# Exploring a minibinder's interface with a Cks protein

The target is a eukaryotic cyclin-dependent kinase regulatory subunit (Cks), a small partner of the kinases that drive the cell cycle.

Target sequence: MGQIQYSEKYFDDTYEYRHVVLPAEVAKLLPKNRLLSENEWRAIGVQQSRGWVHYAIHRPEPHIMLFRRPLNFQQQQESQAQSIMAK

The starting design, a 92-residue minibinder: RERRLFLRLHAYDEDDEEFQELLRALAALGEPRIFVHFSARRKGNTVTVRLVAGDGTSATITFPVRSRRDRRYAYLPILHAMRALLRRLRRR

Backbone model:
Amino acid sequence: MGQIQYSEKYFDDTYEYRHVVLPAEVAKLLPKNRLLSENEWRAIGVQQSRGWVHYAIHRPEPHIMLFRRPLNFQQQQESQAQSIMAK
Amino acid sequence: RERRLFLRLHAYDEDDEEFQELLRALAALGEPRIFVHFSARRKGNTVTVRLVAGDGTSATITFPVRSRRDRRYAYLPILHAMRALLRRLRRR
Repeated sequence: MGQIQYSEKYFDDTYEYRHVVLPAEVAKLLPKNRLLSENEWRAIGVQQSRGWVHYAIHRPEPHIMLFRRPLNFQQQQESQAQSIMAK
Repeated sequence: RERRLFLRLHAYDEDDEEFQELLRALAALGEPRIFVHFSARRKGNTVTVRLVAGDGTSATITFPVRSRRDRRYAYLPILHAMRALLRRLRRR
């Protein structure tokens, strides 16, 4: 399978955001027009720290997942999560 | 004209297919009667986009534009800002 692409984080005054671009083989596993729970997106292979919420669907490009979490959420724990995501 | 959000984003050509798709997505969010001023300011390898509605409500987002990939996906940070503006316009 191709590689899952993780964007850098970007911010407004309330949330931090990230988009994840799925290769076609993984994108076939996505249900249409439905937000995934944490367990569900981890099951398809997305690897990132806790707290990210699949909060919106970009309908023109459904293989791109949109995530957000509260600003400063678990940033101290993110260094530990980075070791996990590197797996 | 009042039914469409039209903004000039300095980081993108008006003929950009992804930008045009973004404009259609913004129009589909149901803001055709609300004036939204859309401005962009580039500082080095980052862009800050500000959306301002007719009542002064605003949302701002800052994102990288260092690579062709950053530019290809720059509409995604803008969509996040648009959703943030809508959330604020709906506050109670």

The site is a face of the target's β-sheet, including Y17, H19, V21, I64 and L66, bordered by loops carrying Y10, D13, Y55 and H58. The binder meets it mainly with its third helix and third strand.

All structures and changes in binding here come from computer predictions, not experiments. Each design makes replacements in the baseline, the best binder so far, and is compared with it.

## Design 1: H80K

What does lysine do in place of the binder's H80, which hydrogen-bonds to target Y10 and Y55 and also packs against Y17 and L66? Computed binding goes down, and the model cannot place the binder confidently. A flexible, charged side chain probably suits this largely aromatic patch poorly.

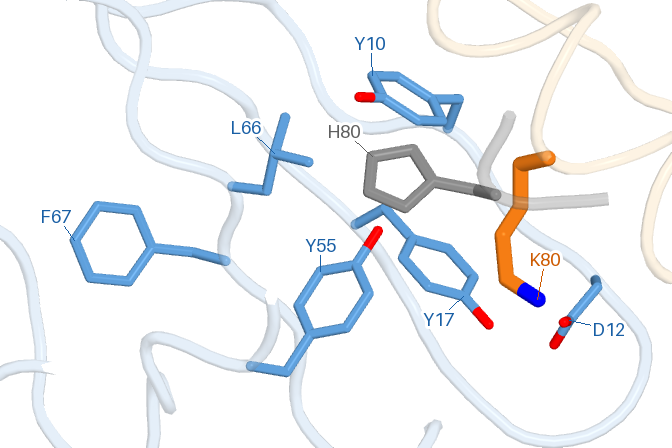
H80K near target Y10, Y17, Y55 and L66, with the old side chain gray, the new one orange and target residues blue. These views use one predicted model apiece and draw its polar contacts as dashes; the text counts only contacts that most of the models share.

## Design 2: Y73W and P77I

On the third helix, Y73 rests on target V21 and I64, and P77 on target Y10. How do larger side chains fare at both? The calculation disfavors the pair. No reliable pose emerges; crowding is plausible, but either replacement could be responsible.

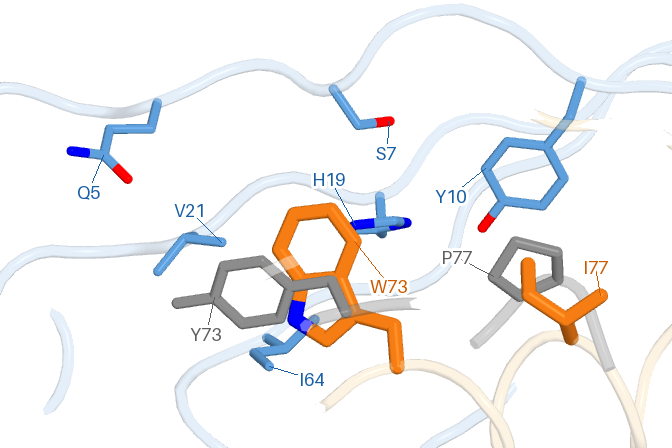
Y73W and P77I with target Y10, H19, V21 and I64.

## Design 3: L76H and H80I

What if L76, nestled among target H19, H58 and I64, becomes histidine while H80, by the target's tyrosines, becomes isoleucine? The design is predicted to bind more weakly, and its placement is uncertain. Putting a polar ring against target I64 may be costly, as may fitting a branched side chain at 80.

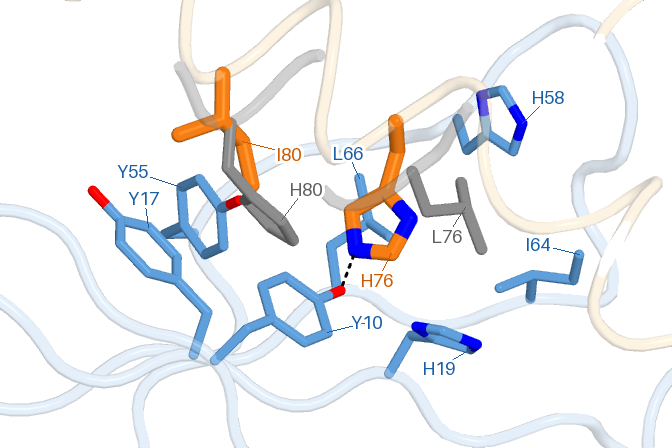
L76H and H80I among target Y10, Y17, H19, Y55, H58 and I64.

## Design 4: R66K and L76F

The binder's R66 forms a salt bridge with target E8, and L76 touches target H19, H58 and I64. What do lysine and phenylalanine change? The score hardly moves, so the baseline stays.

K66 keeps the bridge, and F76 keeps leucine's neighbors while reaching target L66. Other contacts come and go, including a lost hydrogen bond from binder Y75 to target E61. Preserving charge and hydrophobic character seems enough to break even.

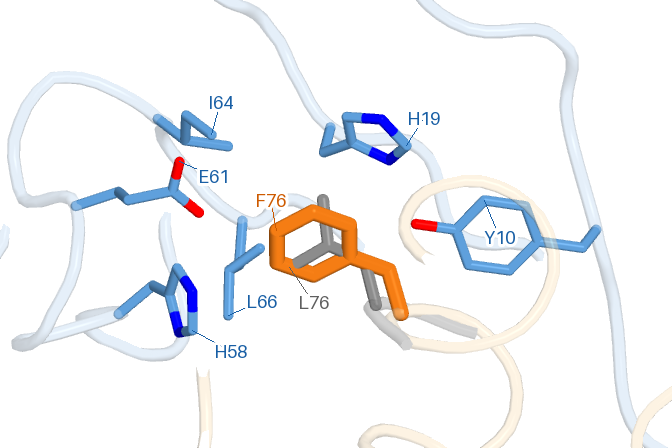
L76F with target H19, H58, I64 and L66.

## Design 5: I61M and L76A

How does the binder respond to methionine at I61, which lies against target Y10 and Y17, plus alanine at L76, beside target H19, H58 and I64? This version is inferior by the score and has no dependable pose. Alanine likely leaves a gap where leucine sat, though the more flexible methionine could contribute.

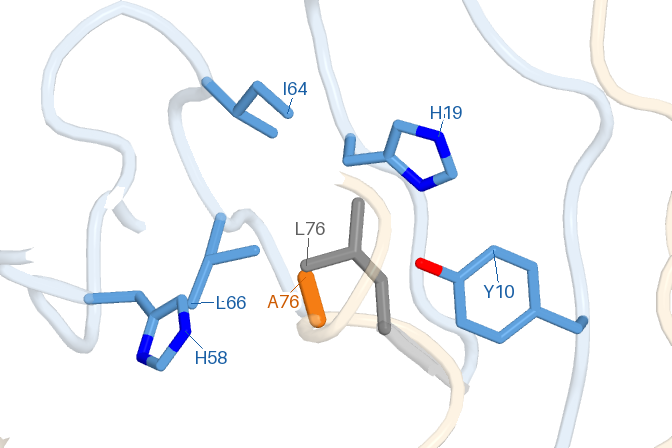
L76A beside target H19, H58, I64 and L66.

## Design 6: T60N and T62L

On the third strand, T60 grazes target F11 and D12, and T62 grazes target Y10 and F11. What follows from replacing both? A weaker binder is expected, with no trustworthy placement. Such light contacts explain little, but threonine favors β-strands, so the replacements may unsettle the backbone here.

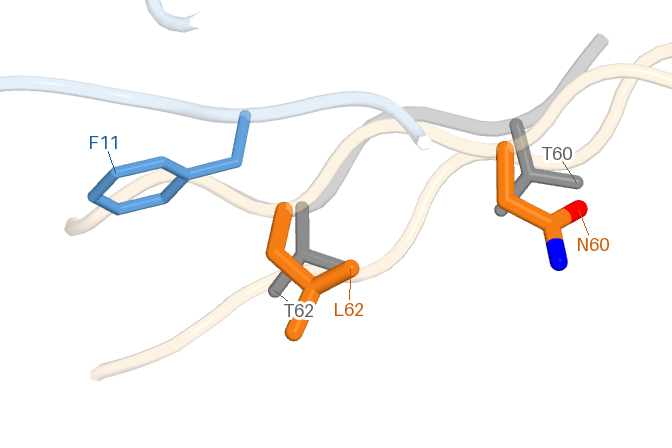
T60N and T62L near target F11.

## Design 7: R87E

R87, late in the third helix, only brushes target T14 and Y15. What does reversing its charge do? Computed binding rises sharply, and R87E enters the baseline.

E87 has no persistent target contact in this model, although binder E21 gains a salt bridge to target R59. The contacts hardly account for so large a change. Trimming the positive charge of an arginine-rich helix may help.

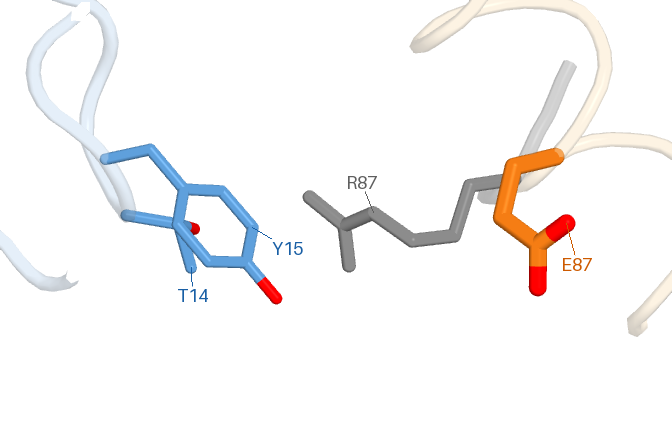
R87E near target T14 and Y15.

## Design 8: A11G and Q20R

Neither the binder's loop residue A11 nor its second-helix Q20 holds a target contact. Does replacing them matter? The calculation sees little difference, and the baseline stands.

The new residues also stay clear of the target. Binder E21 loses its bridge to target R59, and binder R69 a hydrogen bond to target Q5, suggesting that neither link is crucial.

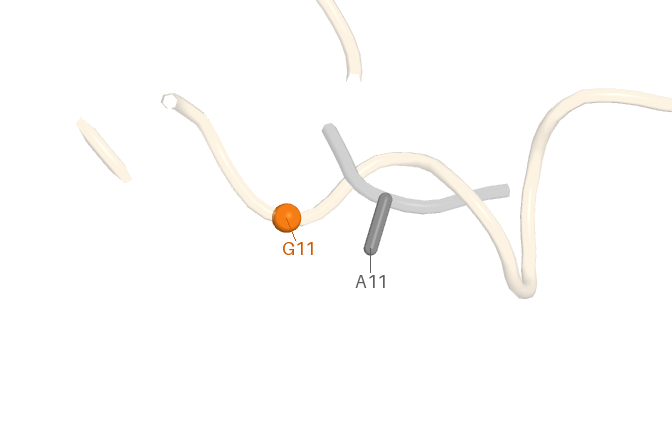
A11G, with no target residue close enough to draw.

## Design 9: L76F and R88E

In the baseline, L76 sits against target H19, H58, I64 and L66, and R88 pairs with target D13. How does phenylalanine combine with a charge reversal? The design is predicted to bind far more weakly, and the model finds no convincing pose.

L76F was tolerated in design 4, so suspicion falls on R88E, which would turn attraction to target D13 into repulsion. The backgrounds differ, however, so this remains an inference.

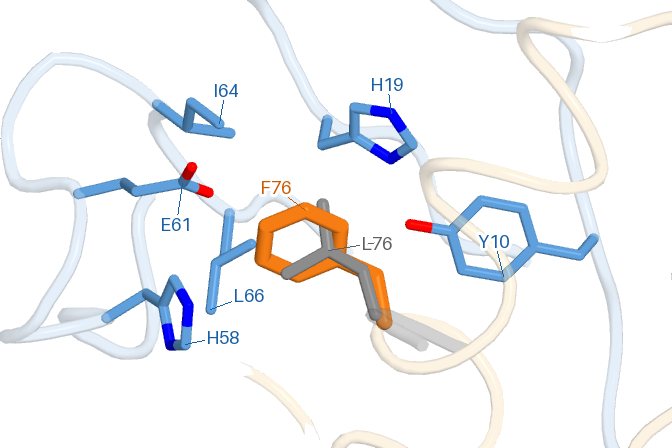
L76F amid target H19, H58, I64 and L66.

## Design 10: R66N and P77Y

What happens when R66, the partner of target E8, becomes neutral, and P77, against target Y10, becomes aromatic? Computed binding falls.

N66 loses the salt bridge. Y77 still touches target Y10, and binder I61 and T62 pick up target F11. The missing charge pair is a likely cost, though tyrosine's bulk may also count.

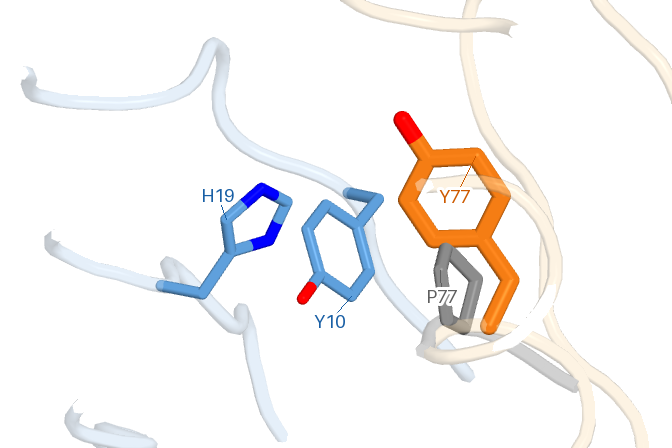
P77Y beside target Y10 and H19.

## Design 11: P64A

The binder's P64 leans on target E8 from the third strand. How does alanine compare? It is inferior by the score.

A64 scarcely reaches target E8, and a new contact between binder I61 and target F11 does not compensate. Proline's ring probably provides both packing and a useful backbone constraint.

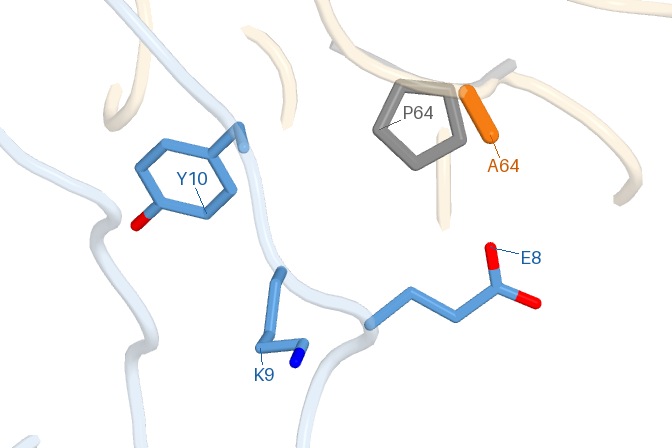
P64A next to target E8, K9 and Y10.

## Design 12: I61W and P77K

Binder I61 and P77 both touch target Y10, with I61 also meeting target Y17. What do tryptophan and lysine do here? The calculation strongly disfavors them and yields no confident arrangement. A bulky ring and a charge may both be awkward in this snug aromatic region, but their effects cannot be separated.

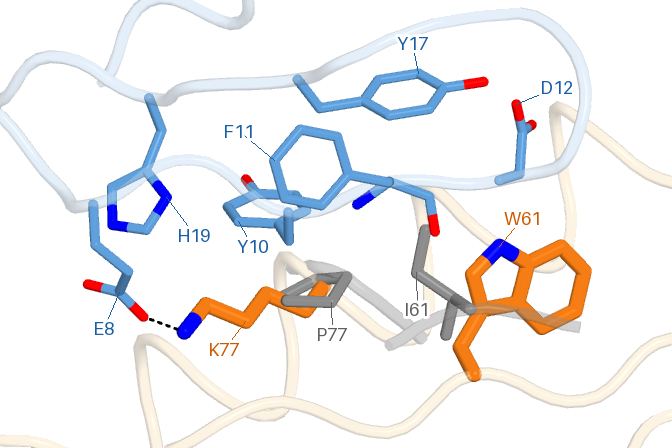
I61W and P77K around target Y10, F11 and Y17.

## Design 13: H80A and A84H

H80 now packs against target Y17 and Y55, hydrogen-bonding to the latter, while A84 just skims target D12. What comes of moving the histidine one helical turn along? The design is predicted to bind more tightly, and both replacements join the baseline.

A80 retains contact with target Y17. H84 hydrogen-bonds to target D12 and packs against T14 and Y15, and binder R88 adds a hydrogen bond to target T14. Histidine at 80 is thus dispensable in this combination. A small residue may fit where lysine and isoleucine struggled, while H84 engages the loop, but the credit belongs to the pair.

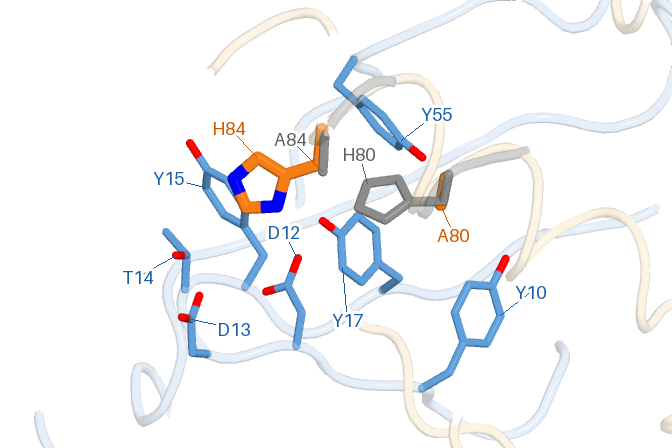
H80A and A84H with target D12, T14, Y15, Y17 and Y55.

## Design 14: S39R and K43R

What do arginines do at S39 and K43, first-strand positions without lasting target contacts? Computed binding is essentially unchanged, and neither is kept. Neither arginine engages the target, which probably explains the indifference.

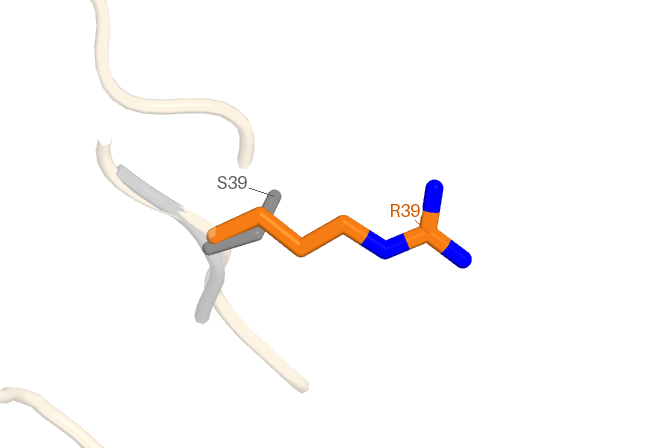
S39R, with no target residue near enough to show.

## Design 15: E21Q and D70N

The binder's E21 bridges to target R59, and its D70 lightly touches target E8. What if both acids become amides? The result is level with the baseline, which stays.

Q21 gives up the bridge, while N70 remains marginal. As in design 8, this peripheral charge pair appears to add little.

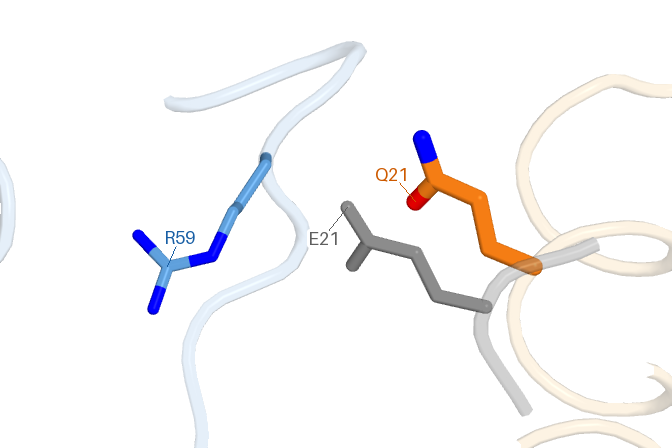
E21Q near target R59.

## Design 16: D16P and Y73M

Binder D16 skims target H58 and P60, while Y73 covers target H19, V21 and I64. How do proline and methionine fare? The calculation has no real preference, so the baseline is retained.

P16 makes no steady contact, M73 keeps only target H19, and binder E18 loses target H58. Tyrosine's broader coverage seems not to be essential.

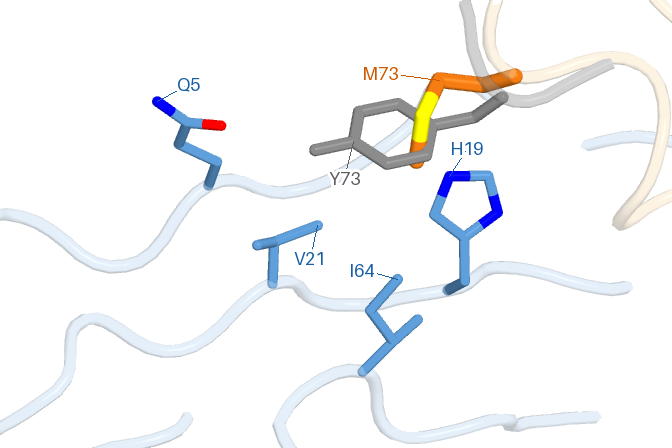
Y73M with target H19, V21 and I64.

## Design 17: H10Y and P32M

The binder's H10 and P32 lie in loops, with no regular target contact. What is the effect of tyrosine and methionine there? The pair is superior by the score and becomes part of the baseline.

Neither new residue engages the target, and binder Y73 loses target H19. The contacts do not explain the gain; an effect on the binder's own fold is possible.

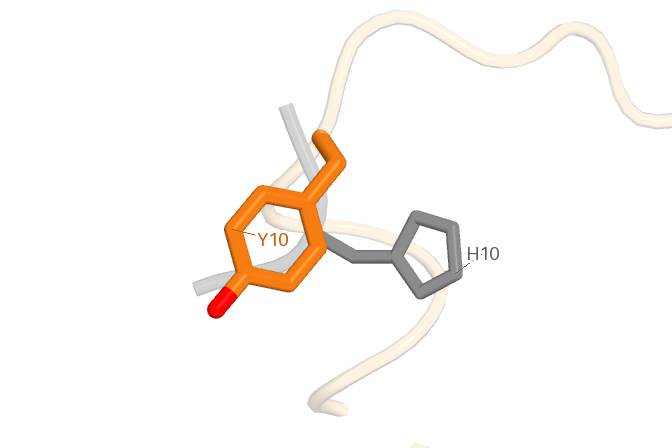
H10Y, with no target residue within drawing range.

## Design 18: L9A and L26I

Binder L9 and L26 sit in the first and second helices, without stable target contacts. What does changing these leucines do? Predicted binding stays about the same, and the baseline holds. The new residues also make no lasting contact, and the fold apparently accommodates them.

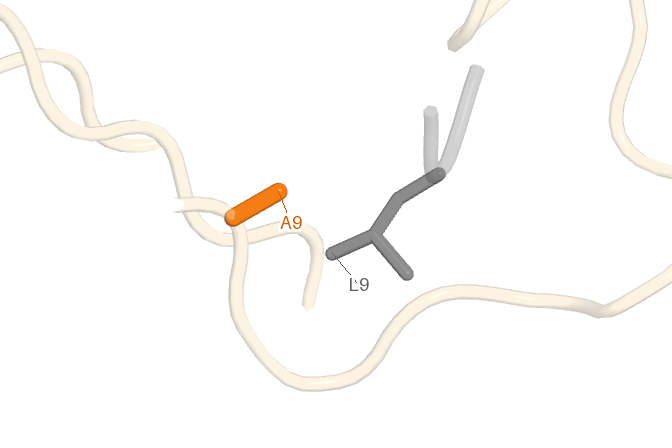
L9A, shown with the old binder laid onto the new pose and no target residue close enough to draw.

## What this target wants

The best design is design 17, carrying H10Y, P32M, H80A, A84H and R87E. It is expected to be a far stronger binder than the start, and its interface is modelled with confidence.

Its sequence: RERRLFLRLYAYDEDDEEFQELLRALAALGEMRIFVHFSARRKGNTVTVRLVAGDGTSATITFPVRSRRDRRYAYLPILAAMRHLLERLRRR

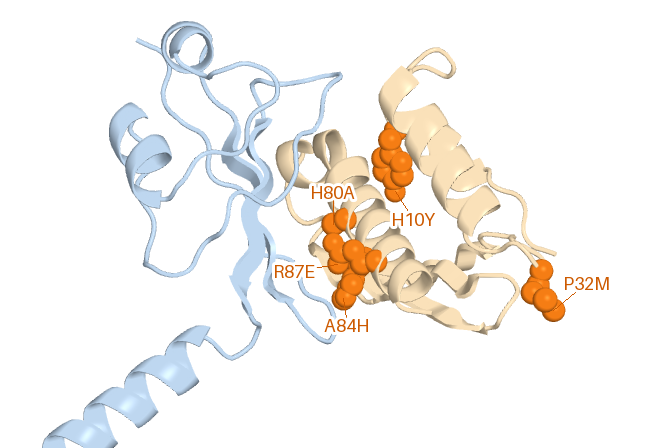
The final complex, with the target pale blue, the binder pale orange and side chains that differ from the start as orange spheres.

The predictions favor a compact hydrophobic center. Binder L76 packs against target H19, H58 and I64, flanked by Y73 and Y75. Binder I61, F63 and P77 gather around target Y10, while T62 forms a backbone hydrogen bond with target F11. Phenylalanine at 76 and methionine at 73 can be tolerated, and proline is preferred to alanine at 64.

Further along the helix, the calculation favors small A80 against target Y17 together with H84, a polar ring that reaches target D12. Around the rim it favors matched charges: a positive residue at 66 for target E8, R88 for target D13, and glutamate at 87, which pairs with target R68 in the final model.

The predictions argue against lysine at 80 and, less certainly because these replacements came in pairs, against small or polar residues at 76, larger ones at 61 and 77, replacing the threonines at 60 and 62, and losing the positive charge at 66 or 88.